# A nanobody interface on an Asp23/Gls24 family protein

The target is an Asp23/Gls24 family envelope stress response protein from Actinomycetes, possibly one domain of it. All structures and binding effects described here come from modelling, and none is an experimental result.

Target sequence: MAEQPGKQQTATPADIVAEAVGSVPGVAGLHSGMFGEVGTYLPGRRVSGVRLSEGVTEVHVTLHFGAPVRQTAAQIRDVVATMVGGRVDVTVEDVVAPGYELDTEGSSRA

Starting nanobody: QVQLVESGGGLVQAGGSLRLSCAASGSISSLLIMGWYRQAPGKQRELVAAIALNGITKYADSVKGRFTLSRDNAKNTVYLQMNSLKPEDTAVYYCNVWTWGDYWGQGTQVTVSS

Residues are numbered sequentially along each chain, without an antibody numbering scheme.

The nanobody sits across two target helices. In CDR1, Leu32 touches target Val84, and Ile33 touches Pro13, Ile16 and Val84. CDR2 surrounds target Met83 with Ala52, Asn54 and Ile56, while Asn54 hydrogen-bonds to Thr82 and Lys58 forms a salt bridge with Glu19. In CDR3, Trp98 rests on target Pro13 and Val84, and Trp100 lies along Leu52 to Gly55. Framework Tyr37 meets target Thr10.

Each mutant is compared with the baseline, the best design up to that point.

## CDR1 and CDR2 against the helices

The mutant carrying L32Y and L53I is predicted to diminish binding. In the baseline, binder Leu32 contacts target Val84 and binder Leu53 only grazes Thr82 and Met83. The mutant has no reliable modelled placement, so the cause is unclear.

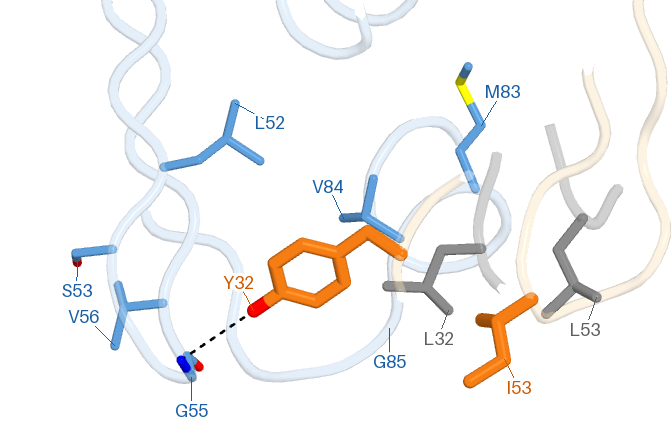
L32Y and L53I near target Met83, Val84 and Gly85, with old side chains in gray, new ones in orange and target residues in blue. Dashes in these pictures mark polar contacts in a single prediction; a bond that most other predictions lack is treated as absent in the text.

A52I with N54W is predicted to diminish binding sharply, and no dependable complex emerges. Binder Ala52 and Asn54 both lie against target Met83, where larger side chains may not fit. Tryptophan also removes the amide available to hydrogen-bond with target Thr82.

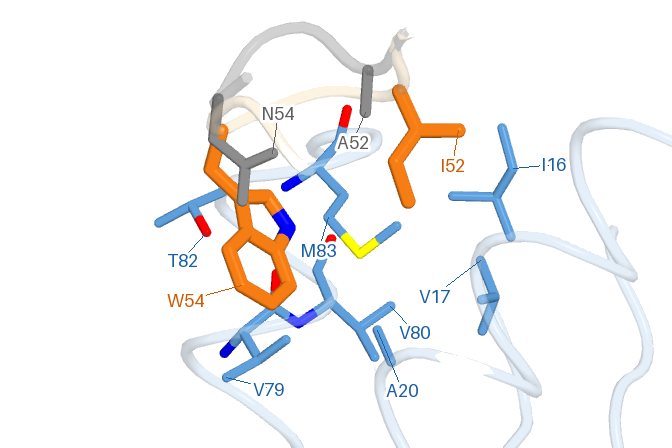
A52I and N54W laid onto the baseline pose, near target Thr82 and Met83.

Together, I51V and I56F are predicted to boost binding, and this mutant becomes the baseline. Binder position 51 makes no lasting target contact with either residue. Ile56 touches only target Met83, whereas Phe56 also covers Ile16, Glu19 and Ala20. A ring spanning both helices is a plausible explanation, although the substitutions are not separated.

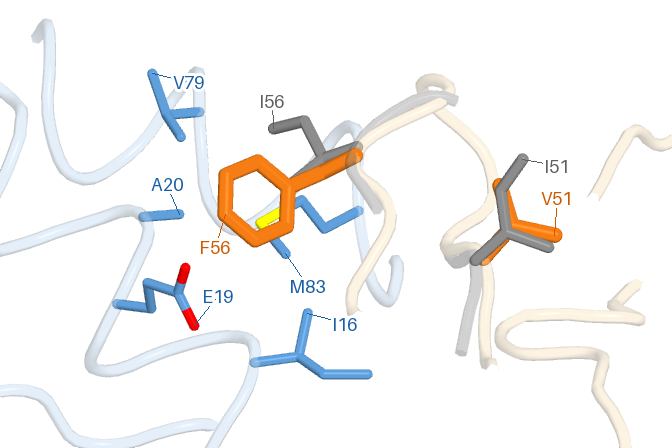
I56F and I51V, with target Ile16, Glu19, Ala20 and Met83.

For F56V with K58W, the prediction is greatly diminished binding, with an uncertain placement. Valine probably cannot cover the surface under binder Phe56. Tryptophan cannot reproduce the salt bridge to target Glu19 made by Lys58, which also touches Ile16.

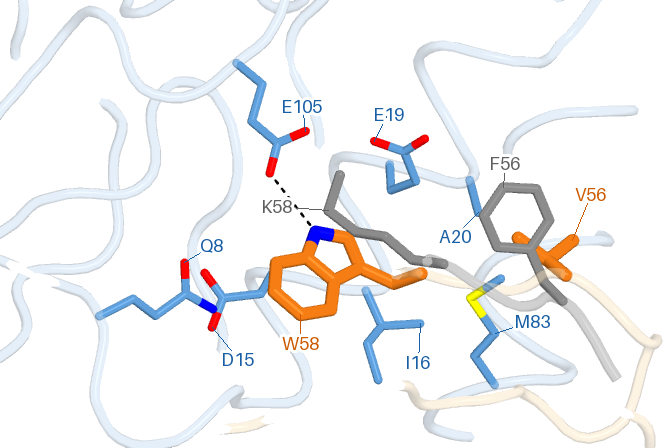
K58W and F56V, with target Asp15, Ile16, Glu19 and Met83.

A52W with K58T is also predicted to diminish binding severely, leaving the complex unresolved. Tryptophan may crowd target Met83, and the short, neutral threonine gives up the charge pairing with target Glu19. Either could be responsible.

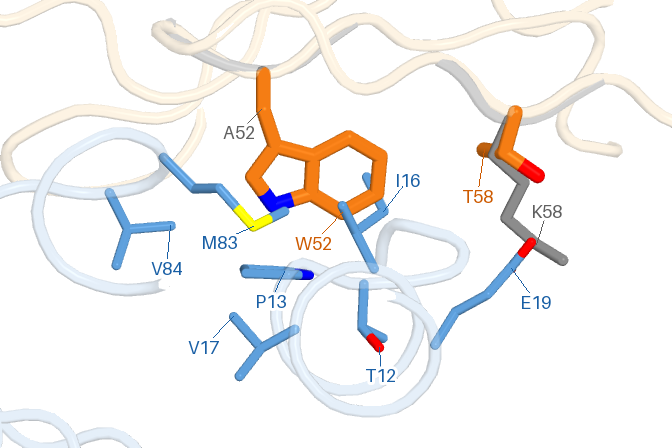
A52W and K58T laid onto the baseline pose, near target Ile16, Glu19 and Met83.

## CDR3 at the strands and the N-terminal loop

Combining A52F with W100Y is predicted to diminish binding greatly. Binder Trp100 covers the target's turn and strands from Leu52 to Val56, and tyrosine offers a smaller surface. Phenylalanine again puts bulk beside target Met83. Without a trustworthy placement, the two effects cannot be distinguished.

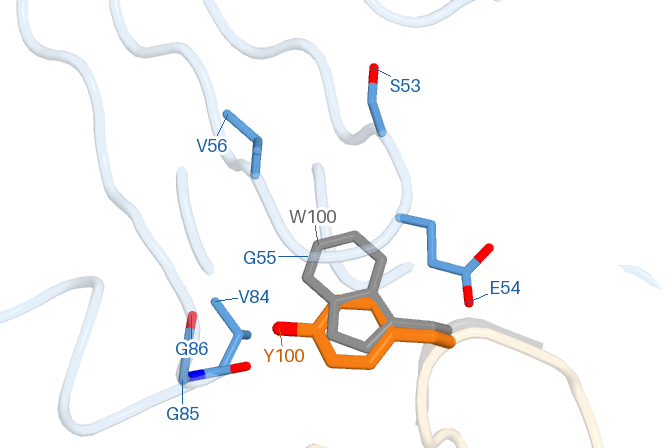
W100Y laid onto the baseline pose, near target Ser53, Glu54, Gly55 and Val56.

The single substitution D102L is predicted to diminish binding sharply, and the mutant finds no clear position on the target. Binder Asp102 lies against Thr10 in the target's polar N-terminal loop. Leucine's side chain cannot accept hydrogen bonds, so the carboxylate may be needed there or to shape CDR3.

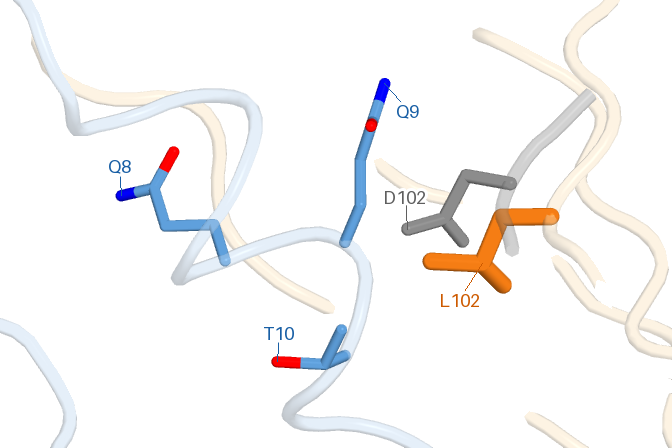
D102L beside target Gln8, Gln9 and Thr10.

## Around Met83 and Val84

L32Y alone is predicted to boost binding and is carried forward. The binder's tyrosine keeps the contact with target Val84 and extends to Gly85, whose lack of a side chain suits a flat ring. Elsewhere, binder Trp100 gains a hydrogen bond to the Val84 backbone and Lys58 packs against Glu19, while Leu53 loses a backbone hydrogen bond with Met83. The benefit may partly reflect this resettling.

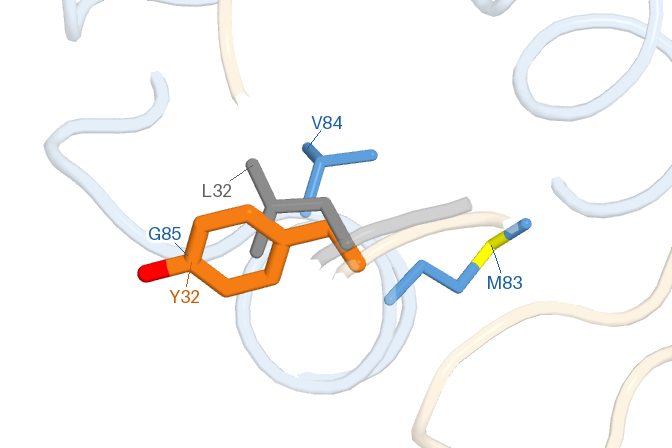
L32Y beside target Met83, Val84 and Gly85.

With F56T, predicted binding is greatly diminished. The binder's threonine retains target Met83 but loses Ile16, Glu19 and Ala20. In this background, a short β-branched side chain appears to be a poor replacement for the ring.

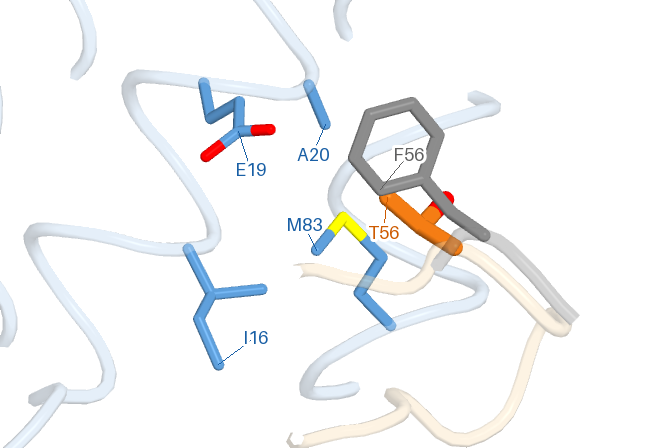
F56T, with target Ile16, Glu19, Ala20 and Met83.

Y32H paired with I33K is predicted to diminish binding severely, and no reliable complex is obtained. Histidine offers target Val84 and Gly85 a smaller, more polar ring. Lysine brings a charge to the nonpolar patch of target Pro13, Ile16 and Val84, where burial would probably be costly.

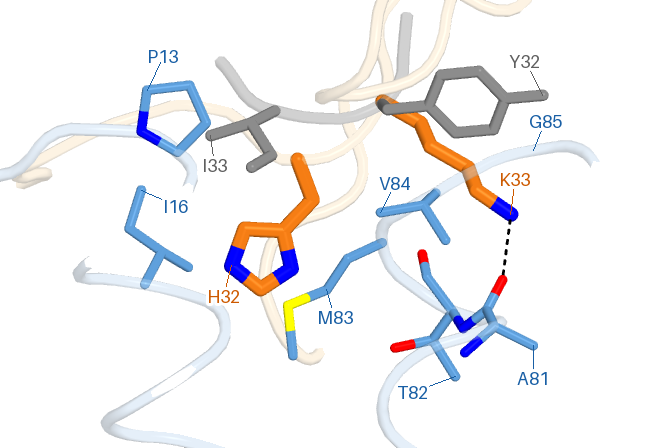
I33K and Y32H, with target Pro13, Ile16, Val84 and Gly85.

The mutant with Y32F and A52S is predicted to diminish binding. Binder Phe32 keeps target Val84 and Gly85 and adds Met83, and Ser52 still touches Met83, but Lys58 no longer packs against Glu19. These contacts explain little. Losing one hydroxyl, or placing another against the nonpolar methionine, could contribute.

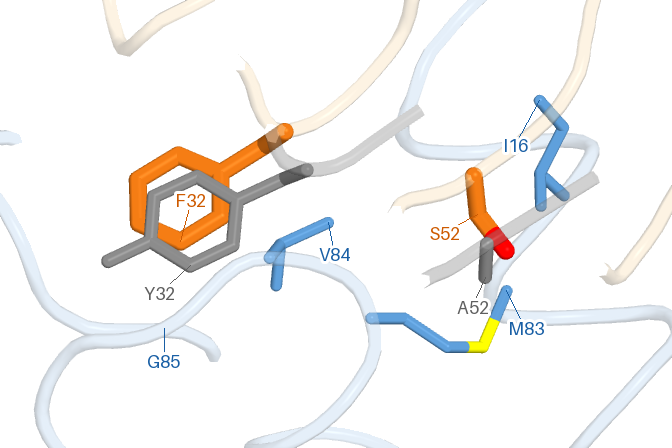
Y32F and A52S, with target Ile16, Met83, Val84 and Gly85.

Y32W with W98Y gives a large predicted drop in binding. Binder Trp32 hydrogen-bonds to the target Val84 backbone but leaves Gly85. Tyr98 keeps only target Pro13, losing Leu52 and Val84. Binder Trp100 also loses its Leu52 contact and its hydrogen bond to Val84, suggesting that the two CDR3 tryptophans seat together.

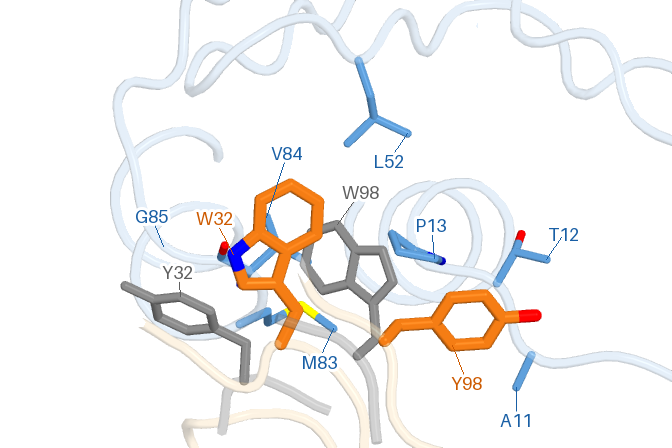
Y32W and W98Y, with target Pro13, Leu52, Val84 and Gly85.

L53I alone leaves predicted binding essentially unchanged and is not retained. The binder's isoleucine makes firmer contact with target Met83, while Asn54 loses a backbone hydrogen bond with Thr82, and these may offset each other. Neither L32Y nor L53I is unfavorable when introduced singly, so their earlier joint result may depend on the background, which then held Ile51 and Ile56.

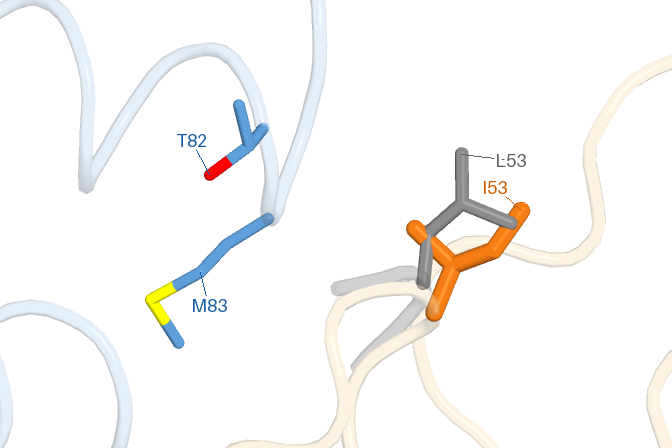
L53I beside target Thr82 and Met83.

Y32L with F56T is predicted to diminish binding greatly. Binder Leu32 loses target Gly85, Thr56 touches only Ile16 and Met83, and Lys58 stops packing against Glu19. Removing both rings leaves less of the target covered, although F56T alone already causes a large predicted loss.

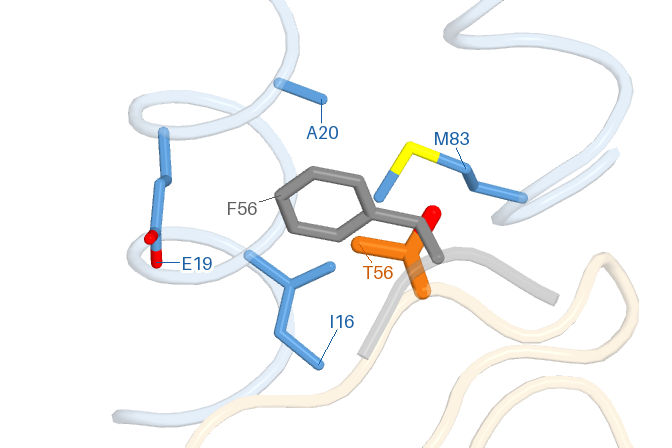
F56T, with target Ile16, Glu19, Ala20 and Met83.

## The edges of the interface

F56R with N96Y is predicted to boost binding, and both substitutions enter the baseline. Binder Arg56 gives up target Ile16 but keeps Ala20 and Met83, and hydrogen-bonds to the Glu19 backbone. In CDR3, Asn96 has no lasting target contact, whereas Tyr96 packs against Thr10 and Thr12 and hydrogen-bonds to Thr10. A ring bearing a hydroxyl suits threonines, which offer both methyl and hydroxyl groups.

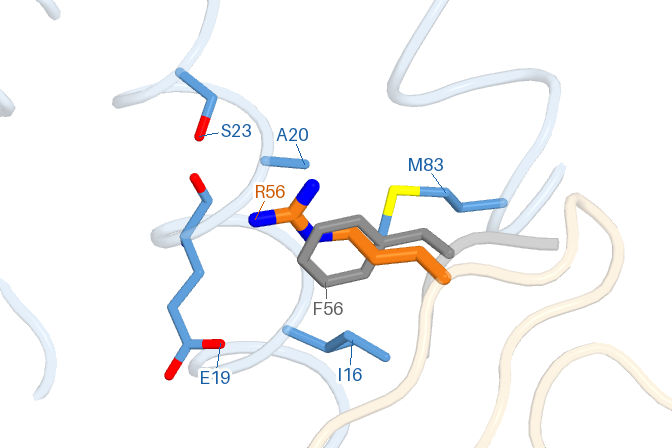
F56R, with target Ile16, Glu19, Ala20 and Met83.

Y32I with Y103E has little effect on predicted binding, so the baseline stays. Binder Ile32 loses target Gly85, and position 103 makes no lasting target contact either way. The backbone-directed hydrogen bonds of binder Arg56 and Trp100 disappear, but Leu53 gains contact with target Met83 and Val84, and Trp100 with Glu54. This repacking may compensate for the missing ring.

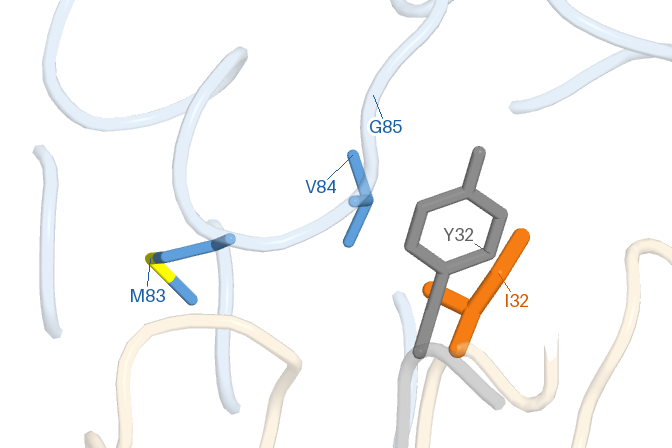
Y32I beside target Met83, Val84 and Gly85.

R56N is predicted to leave binding about the same and is not adopted. The binder's asparagine touches only target Met83, losing Ala20 and the hydrogen bond to Glu19, and Lys58 loses its packing against Glu19. Arginine's extra contacts thus seem dispensable, which hints that Tyr96 supplies much of the earlier gain. The contacts do not explain why Asn56 is tolerated when Thr56 is not, but side-chain shape or the presence of Tyr96 may matter.

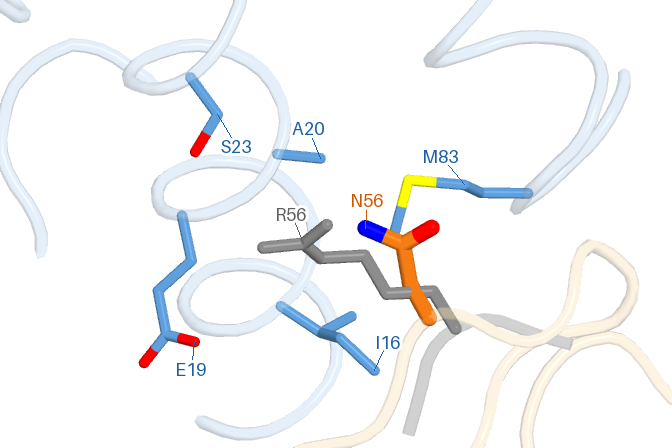
R56N, with target Glu19, Ala20 and Met83.

## The assembled interface

The best design carries L32Y, I51V, I56R and N96Y. It is predicted to bind far better than the starting nanobody, and its interface is modelled with confidence.

Final nanobody: QVQLVESGGGLVQAGGSLRLSCAASGSISSLYIMGWYRQAPGKQRELVAAVALNGRTKYADSVKGRFTLSRDNAKNTVYLQMNSLKPEDTAVYYCYVWTWGDYWGQGTQVTVSS

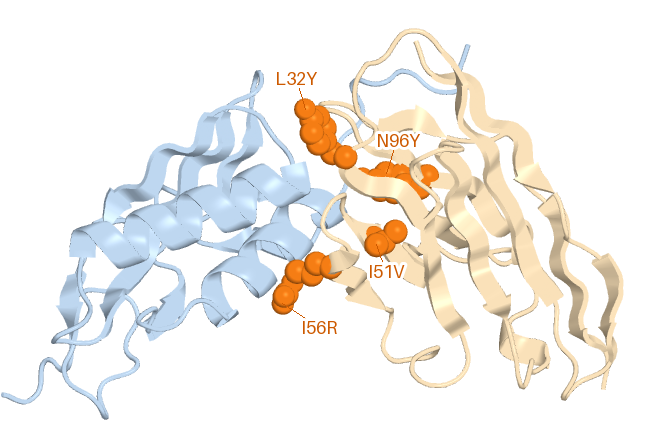
The whole final complex, with the target in pale blue, the binder in pale orange and side chains that differ from the start as orange spheres.

## What the target wants from a binder

The predictions favor nonpolar cover over target Pro13, Met83 and Val84, extending to Leu52. Binder Ile33, Trp98 and Trp100 supply much of it, with a small Ala52 against Met83. Tyrosine is favored at binder position 32, over Val84 and Gly85, although isoleucine is tolerated in one later combination. Position 56 accepts phenylalanine, arginine or asparagine in the backgrounds examined, while the short β-branched threonine and valine appear only in poorly faring mutants.

Around this core, the models favor polar partners: binder Asn54 for target Thr82, a positive Lys58 for Glu19, and Tyr96 and Asp102 for the Thr10 region. In the final design, Asp102 hydrogen-bonds to the Thr10 backbone.

The clearest substitutions to avoid are D102L and F56T, each strongly unfavorable alone. Paired substitutions also argue, less directly, against bulk at binder positions 52 and 54, charge at 33, loss of the lysine at 58, and smaller rings at 98 and 100.